# Shaping an antibody interface against a Clr5 domain

A tyrosine on a short helical stretch, with a leucine beside it, marks the site considered here. The target is a Clr5 domain-containing protein from the fungal family Hypoxylaceae, and the sequence may represent just one domain. The binder is an antibody Fv, made of heavy-chain and light-chain variable domains. All structures and binding outcomes below are computational estimates, and none has been measured.

Target sequence: MEAIQPPETVPTSDTRMTSMIEYRIPSYLVNPENLIRVLRENFQDNYRVKVRNDNYSISTPRKLTKSELIMCH

Starting antibody: VH: EVQLQQSGTVLARPGTSVKMSCKASGYTFTNSYMHWVKQRPGQGLEWIGSIRPRNGNTNYKQKFKGKAKLTAVTSASTAYMEVNSLTNEDSAVYYCTRILKHGKSDYWGQGTLVTVSA VL: DIQMTQTTSSLSASLGDRVTIGCRASQDIDDFLNWYQQKPDGAVRLLIYYADLLQSGVPSRFSGSGSGTHFSLTISNLEQEDIGTYFCHQIYDSVSTFGSGTKLEIK

In silico complex, binder last:
Amino acid sequence: MEAIQPPETVPTSDTRMTSMIEYRIPSYLVNPENLIRVLRENFQDNYRVKVRNDNYSISTPRKLTKSELIMCH
Amino acid sequence: EVQLQQSGTVLARPGTSVKMSCKASGYTFTNSYMHWVKQRPGQGLEWIGSIRPRNGNTNYKQKFKGKAKLTAVTSASTAYMEVNSLTNEDSAVYYCTRILKHGKSDYWGQGTLVTVSA
Amino acid sequence: DIQMTQTTSSLSASLGDRVTIGCRASQDIDDFLNWYQQKPDGAVRLLIYYADLLQSGVPSRFSGSGSGTHFSLTISNLEQEDIGTYFCHQIYDSVSTFGSGTKLEIK
Repeated sequence: MEAIQPPETVPTSDTRMTSMIEYRIPSYLVNPENLIRVLRENFQDNYRVKVRNDNYSISTPRKLTKSELIMCH
Repeated sequence: EVQLQQSGTVLARPGTSVKMSCKASGYTFTNSYMHWVKQRPGQGLEWIGSIRPRNGNTNYKQKFKGKAKLTAVTSASTAYMEVNSLTNEDSAVYYCTRILKHGKSDYWGQGTLVTVSA
Repeated sequence: DIQMTQTTSSLSASLGDRVTIGCRASQDIDDFLNWYQQKPDGAVRLLIYYADLLQSGVPSRFSGSGSGTHFSLTISNLEQEDIGTYFCHQIYDSVSTFGSGTKLEIK
């Protein structure tokens, strides 16, 4: 029991770094400006994008949903 | 309304080349890849390759490397495919298509019939 | 290249029937799969995208399901205009590929 660590204090773990998944999206399916916007809206700065030939390799805490992917078009 | 208007039927002799066109309207041509598909009589659809009109970058199925050449003229919103060294195996309908975008993305041209005969 | 297998090459069914056309990918393609209809006159139209989303203007009796490596297209309450050939198409790889097609006839 402790009263000096209320629920709104800074988290004690690095949750941003613990559950990243990596997946590929064909570059011809998305607009790169929209992709970045959607990633920032959903994950803030907690994402990574690498360009590999005709694909994006994306790392995020969860996979983009179909609705989110459509918004990248 | 998106439209892909393809050039007309070609009757060609073996050993020659054909260059066919696909004129796009109703969207920003440089925003999407253009794809090309071959269909021989009575056969299925066979992907040939794609081009990114903004920078001319291409990707080809291995069997079509050196056989087909994809180009685009952005000022005319037109993609082109040239098929060289024609043989009877090149007799087919060739489609241009814009692959998947936001629920309305797949638009297909009407096809260009190429017939190769001596 | 990713191989797309449609083991049924032709299918004969009656008006009002419900049919299911299968498609299998040689590797995990997530849900990056489209279904196309080619009419006897050669016209091609998109039916289903991202495995299960219905294209605008396509009757709701068409539906898609699956993810990963196994996919299906279901046509309920078959109508005469459903005659044609149905192709699956993977859009996961930059070298995209089609299944061999399933020809549907109404008897």

Residues are numbered sequentially along each chain, without a standard antibody scheme. Each variant is built on and compared with the parent sequence, meaning the best design up to that point.

In the starting model, the target's Y28 lies against heavy-chain Y33, and its neighbor L29 meets heavy-chain L100 and light-chain F32 and I91. A second patch, comprising target K66, L69, I70 and H73, faces the light chain's CDR-L2 loop, with the heavy chain's CDR-H3 reaching I70 and H73. Light-chain aspartates form salt bridges with target K63 and K66.

## Around CDR-L2

Light-chain Y49R is disfavored by the calculation. The original tyrosine, a framework residue just before CDR-L2, only grazes target I70, and with arginine the complex has no reliable pose. A charged group is probably a poor neighbor for isoleucine, which offers it neither a countercharge nor a hydrogen bond.

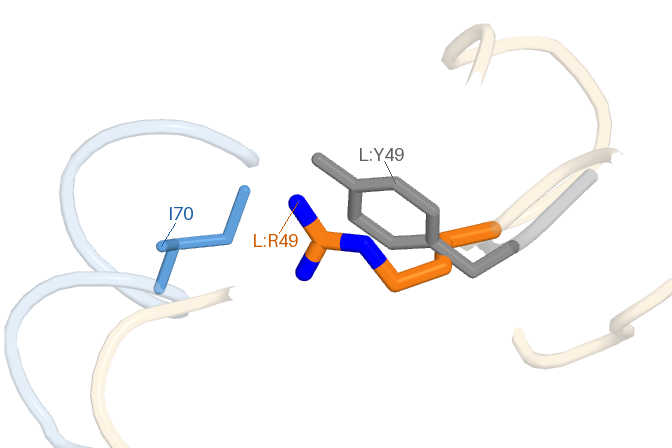
Light-chain Y49R is shown near target I70, with the old side chain gray, the new one orange and the target's residues blue. Only one of the repeated predictions is pictured each time, with dashes for its possible hydrogen bonds; a bond that most other predictions lack is treated as absent in the text.

With light-chain L53I, predicted binding is essentially unchanged. Leucine and isoleucine both rest against target K66, whose long hydrocarbon stem can pair with nonpolar groups. This CDR-L2 position seems indifferent to where the side chain branches, and the parent sequence keeps its leucine.

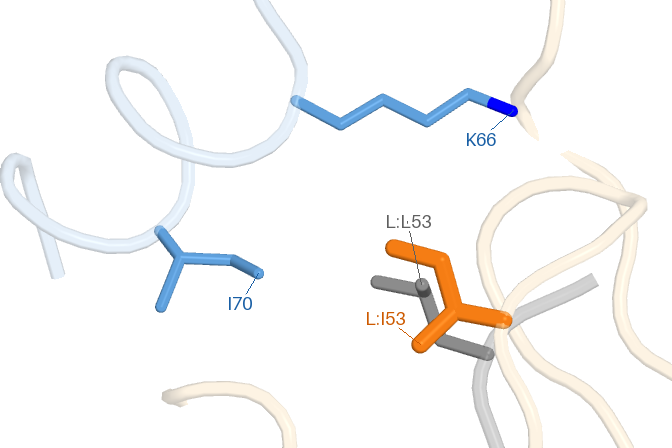
Light-chain L53I is shown with target K66 and I70.

## Where CDR-L3 and CDR-H3 meet the target

The calculation favors light-chain S96T. Serine at this CDR-L3 position has no consistent contact with the target, whereas threonine just reaches target Y28. Elsewhere, light-chain Y50 stops packing against target H73. Threonine keeps the hydroxyl and adds a methyl group, which may help fill space beside the aromatic ring, although so light a touch is an incomplete explanation. S96T enters the parent sequence.

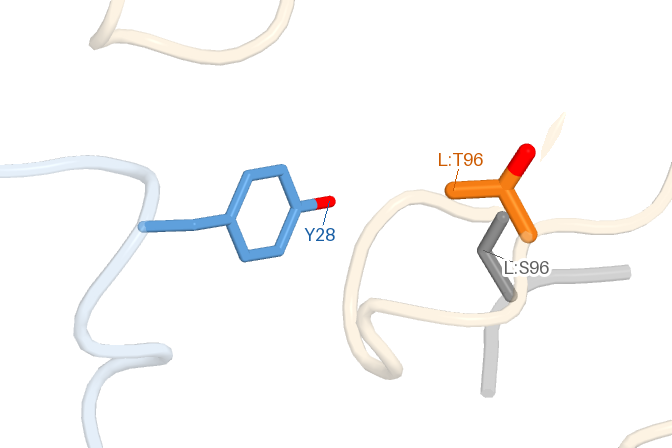
Light-chain S96T is shown beside target Y28.

Heavy-chain G103V + light-chain S94D makes predicted binding much weaker. In the parent sequence, the CDR-H3 glycine brushes target L29 and the CDR-L3 serine packs against target Y28. The variant cannot be placed with confidence. Valine could crowd the loop or restrict its backbone, and aspartate could bring an awkward charge next to the ring, but the two effects cannot be separated.

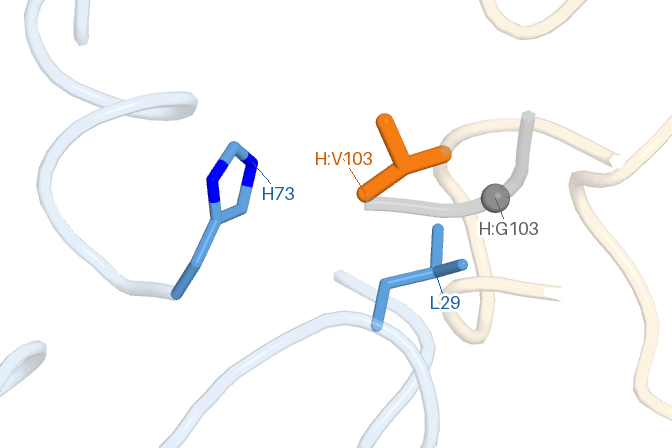
Heavy-chain G103V is shown with target L29 and H73, the variant being laid onto the earlier design's pose.

## The helix bearing target K66

For light-chain Y50W, predicted binding is weaker. Tryptophan preserves the tyrosine's packing on target K66, L69 and I70, as well as the hydrogen bond from its own backbone to K66. The visible loss is nearby, where light-chain F32 no longer packs on target L69. The larger ring system may disturb the way these two binder residues share the helix surface.

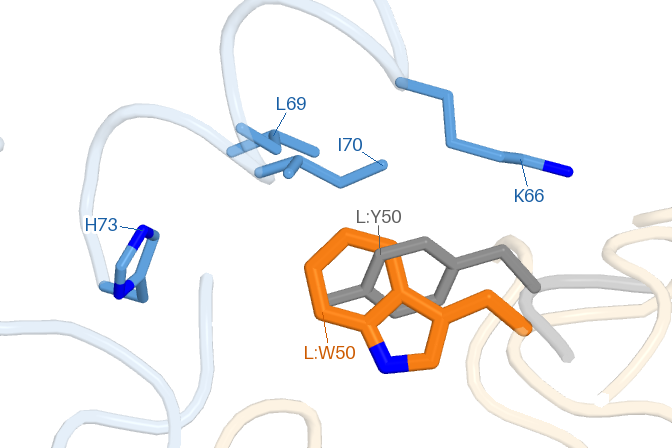
Light-chain Y50W is shown with target K66, L69, I70 and H73.

Light-chain Y50H + L53I is also disfavored by the calculation. Histidine retains the backbone bond and packing with target K66 but gives up L69 and I70. Isoleucine still lies on K66, and light-chain D93 gains a backbone hydrogen bond to target Y28. Because L53I was neutral alone, histidine is the likelier cause: its smaller, more polar ring appears to cover the nonpolar patch less well.

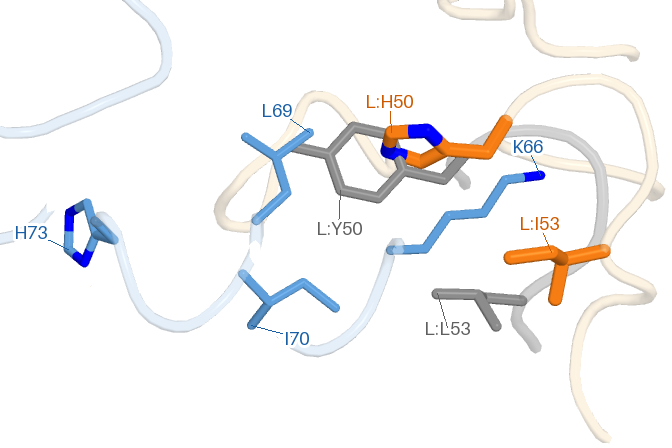
Light-chain Y50H + L53I is shown with target K66, L69, I70 and H73.

## Light-chain contacts across the site

Light-chain S94T weakens predicted binding. Threonine packs on target Y28 just as serine does, and light-chain F32 even gains contact with target I25, so the contacts do not account for the result. The substitution that helped at light-chain position 96 evidently does not transfer to another position near the same ring.

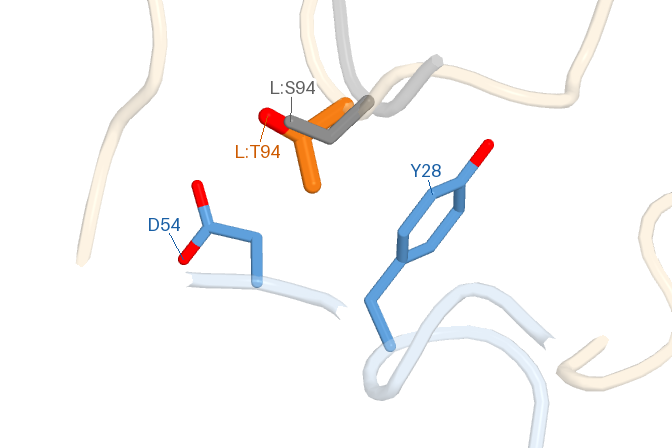
Light-chain S94T is shown with target Y28 and D54.

The calculation strongly disfavors light-chain F32I. This CDR-L1 phenylalanine spans target P26, L29 and L69, linking the Y28 region to the K66 helix. With isoleucine, no dependable pose emerges. Hydrophobic character alone seems insufficient, perhaps because a shorter side chain branched close to the backbone cannot replace the broad, flat ring.

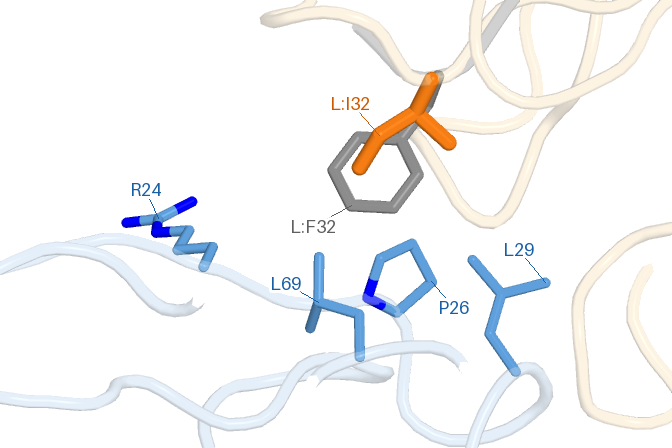
Light-chain F32I is shown with target R24, P26, L29 and L69.

Predicted binding is far weaker for light-chain Y50A + D52L. The pair removes the ring that covers target K66, L69 and I70, together with the carboxylate that forms a salt bridge to K66. The model no longer settles on a binding arrangement. Either loss could be responsible, and together they strip CDR-L2 of much of its fit to the helix in both shape and charge.

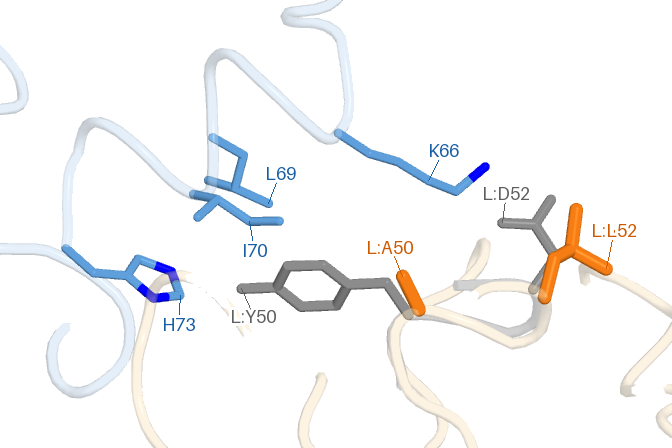
Light-chain Y50A + D52L is shown with target K66, L69, I70 and H73.

Light-chain I91A is disfavored by the calculation. The backbone of this CDR-L3 isoleucine hydrogen-bonds to target Y28, whereas alanine has no lasting contact and the antibody shifts on the target. Heavy-chain K101 and H102 trade their packing on target H73 for D54, heavy-chain L100 reaches target Y28, and light-chain F32 leaves target L29. Alanine has the same backbone atoms, so the larger side chain probably helps by holding the loop and its neighbors in place.

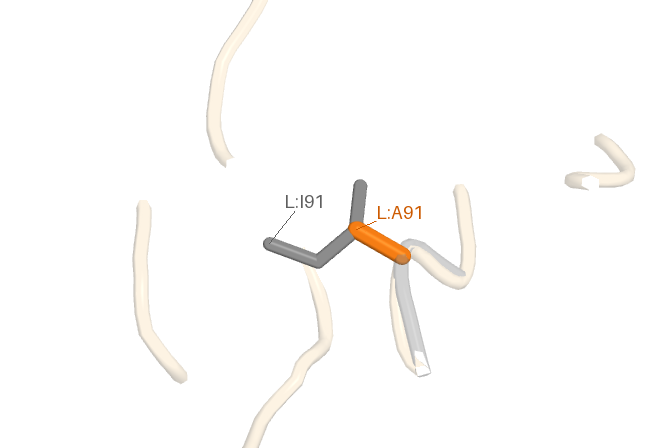
Light-chain I91A is shown with the old binder laid onto the new pose and no target residue close enough to be drawn.

## Polar contacts and aromatic packing

Heavy-chain H102S + light-chain D52G gives much weaker predicted binding. The CDR-H3 histidine both packs on and hydrogen-bonds to target H73, while the aspartate pairs with target K66. Serine is much shorter than histidine, glycine offers no charge, and the resulting pose is uncertain. Since both ends of this patch change at once, neither mutation can be singled out.

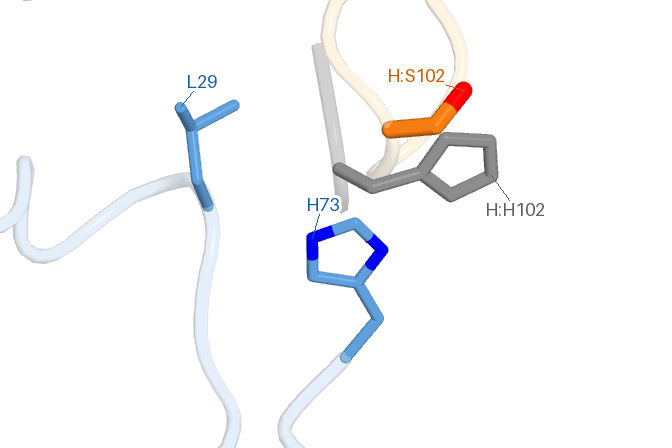
Heavy-chain H102S is shown with target L29 and H73.

Light-chain F32V is heavily disfavored by the calculation. Valine has even less reach than isoleucine toward target P26, L29 and L69, and it too leaves the complex without a credible pose. The two single mutations together suggest that this position needs more reach than a compact, beta-branched side chain supplies.

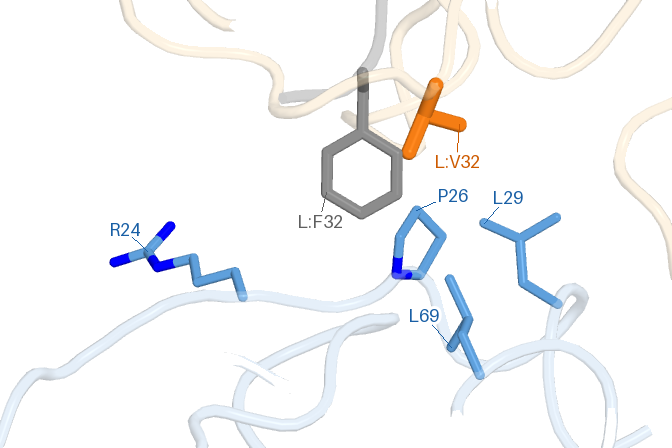
Light-chain F32V is shown with target R24, P26, L29 and L69.

With light-chain D52F + S94A, predicted binding falls sharply. Phenylalanine cannot make the salt bridge to target K66, and alanine removes the hydroxyl from the serine lying against target Y28. No trustworthy pose remains. Loss of the charge is a plausible cause, but S94T has already shown that the serine position is sensitive to small changes.

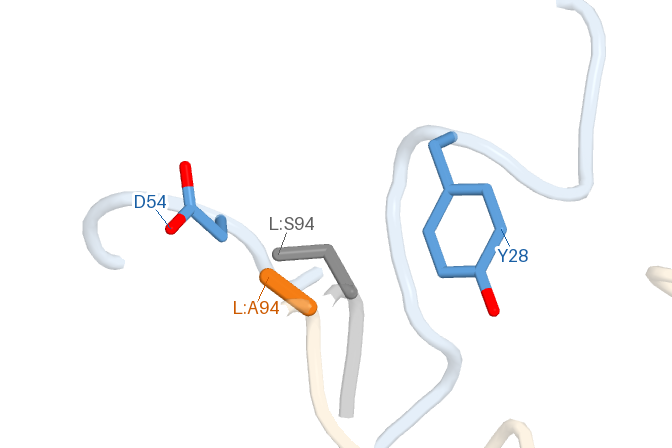
Light-chain S94A is shown with target Y28 and D54, the variant being laid onto the earlier design's pose.

The calculation also strongly disfavors light-chain F32W + D52S. Tryptophan puts a bulkier ring where phenylalanine meets target P26, L29 and L69, and serine removes the charge facing target K66. Again the placement is unresolved. Every variant lacking light-chain D52 fares much worse, which points to the salt bridge, but each carries a second mutation. For the same reason, tryptophan cannot be judged separately here.

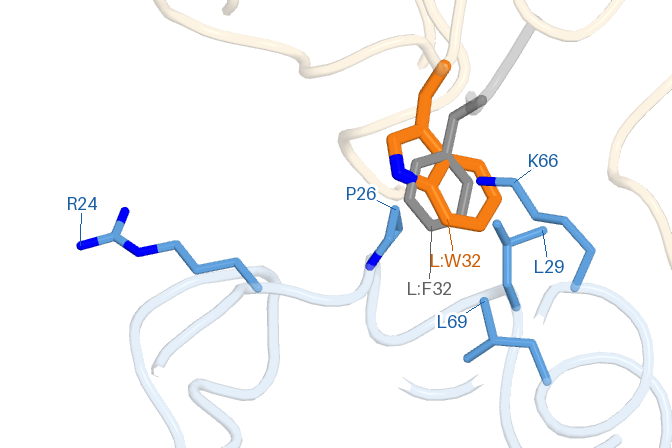
Light-chain F32W is shown with target R24, P26, L29, K66 and L69.

## The framework edge and the neighboring loops

Predicted binding is much weaker with light-chain Y49A + Y92P. Both tyrosines touch the target only lightly, Y49 at target I70 and Y92 at target R24 and P26, yet the variant has no well-defined pose. Alanine may leave a gap, or proline may distort the CDR-L3 backbone. A residue with little target contact can still matter to the antibody's own shape.

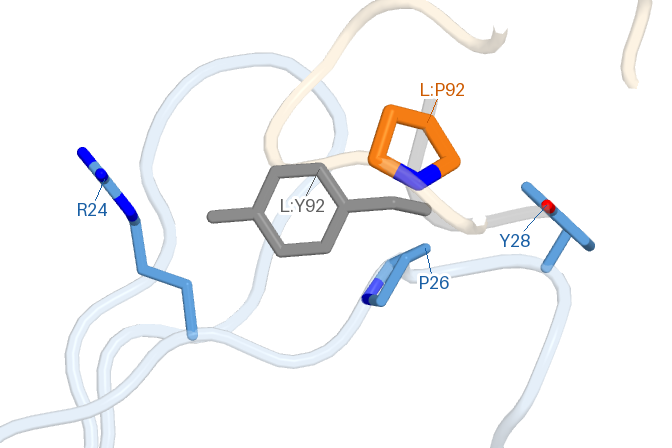
Light-chain Y92P is shown with target R24, P26 and Y28.

Light-chain Y49L makes predicted binding stronger. Leucine packs on target I70, which tyrosine only skims. The surrounding interface also adjusts: heavy-chain Y33 and H35 gain packing on target S27 and Y28, respectively, and light-chain Y50 regains it on target H73. In exchange, heavy-chain H102 loses packing on H73, light-chain F32 leaves target P26, and light-chain I91 loses its backbone bond to Y28.

Considered alongside arginine and alanine, the result suggests that target I70 suits a medium-sized nonpolar partner, though alanine was tried only in a pair. Y49L joins S96T in the parent sequence.

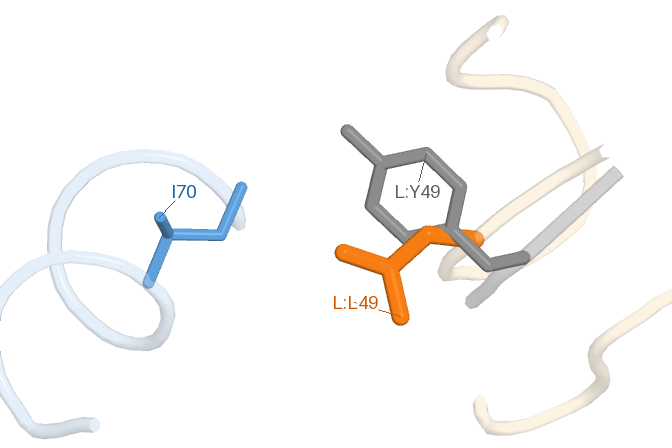
Light-chain Y49L is shown beside target I70.

Heavy-chain K104Y + light-chain V95P is strongly favored by the calculation. Neither lysine nor tyrosine at the CDR-H3 position keeps a contact with the target. In CDR-L3, valine has none either, and proline only brushes target Y28. The larger change is a shift in pose. Heavy-chain H35 now hydrogen-bonds to the backbone of target Y28, heavy-chain framework residue W47 packs on Y28, and heavy-chain R52 meets target P32. Packing is lost between heavy-chain Y33 and target S27, light-chain F32 and target L29, and light-chain Y50 and target H73.

The benefit is probably indirect. Proline restricts the backbone and may set CDR-L3 in a useful shape, while tyrosine may alter how CDR-H3 is supported. Neither is tested alone, so the credit belongs to the pair, and both pass into the parent sequence.

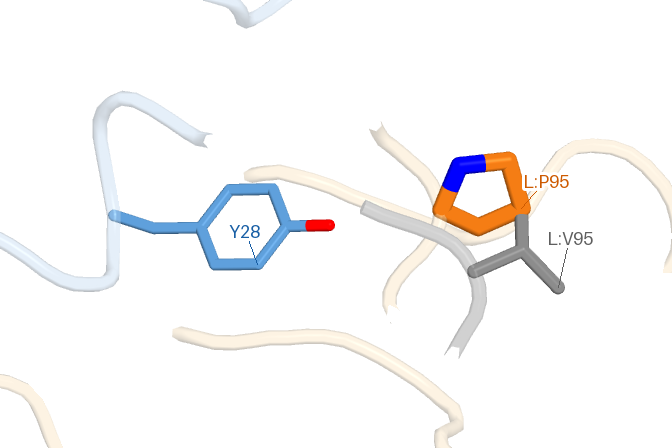
Light-chain V95P is shown beside target Y28.

Heavy-chain L100M + light-chain F32L weakens predicted binding. In the shifted pose, the CDR-H3 leucine packs on target L29 and H73, but methionine keeps only H73. The light-chain phenylalanine now covers target I25, K63 and L69, of which leucine keeps only I25. Light-chain Y92 also loses its packing on target Y23. Each replacement is nonpolar but no longer bridges separate parts of the site, so either could contribute, and the parent sequence stands.

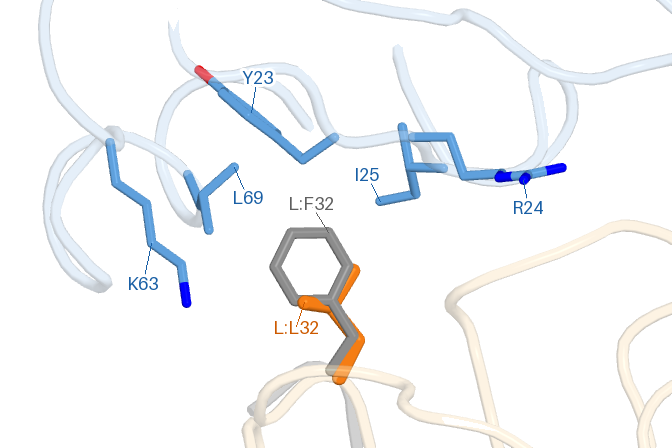
Light-chain F32L is shown with target Y23, R24, I25, K63 and L69.

## The assembled interface

The best design carries heavy-chain K104Y and light-chain Y49L + V95P + S96T. Its predicted binding is much stronger than that of the starting antibody, and its interface is modelled with confidence.

Final antibody: VH: EVQLQQSGTVLARPGTSVKMSCKASGYTFTNSYMHWVKQRPGQGLEWIGSIRPRNGNTNYKQKFKGKAKLTAVTSASTAYMEVNSLTNEDSAVYYCTRILKHGYSDYWGQGTLVTVSA VL: DIQMTQTTSSLSASLGDRVTIGCRASQDIDDFLNWYQQKPDGAVRLLILYADLLQSGVPSRFSGSGSGTHFSLTISNLEQEDIGTYFCHQIYDSPTTFGSGTKLEIK

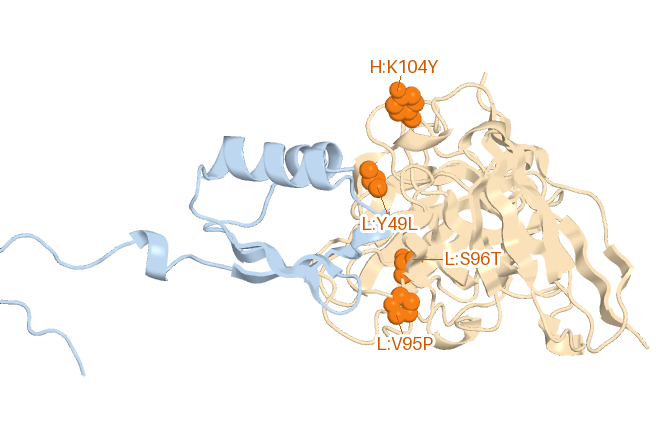
The whole final complex is shown with the target pale blue, the binder pale orange and the side chains that differ from the start as orange spheres.

## What this target asks of a binder

The predictions favor enclosing target Y28 between the two chains, using aromatic packing and well-placed hydrogen bonds. Heavy-chain Y33, H35, W47 and N59 surround it along with light-chain S94 and T96, and H35, S94 and the backbone of T96 supply the bonds. Beside it, target L29 takes aliphatic partners: heavy-chain I99 and L100 and light-chain I91. Light-chain P95 and heavy-chain Y104 are best kept together, since their apparent contribution is to the pose.

On the K66 helix, the calculation prefers nonpolar side chains of particular shapes. These are light-chain phenylalanine at 32, reaching target L69, tyrosine at 50, across target K66, L69 and I70, and leucine at 49, against I70. Heavy-chain H102 covers target I70, M71 and H73. Light-chain position 53 accepts leucine or isoleucine.

Around these patches, the final model pairs opposite charges. Light-chain D31 meets target K63 and K66, D52 meets K66, and D93 meets target R24, while heavy-chain R52 and R54 meet target E33. Of these, only D52 is mutated, and always in combination.

The predictions argue against arginine at light-chain 49, beta-branched replacements for F32, a larger or smaller ring at 50, trimming I91 or enlarging S94. With less certainty, they also advise against removing the negative charge at light-chain 52.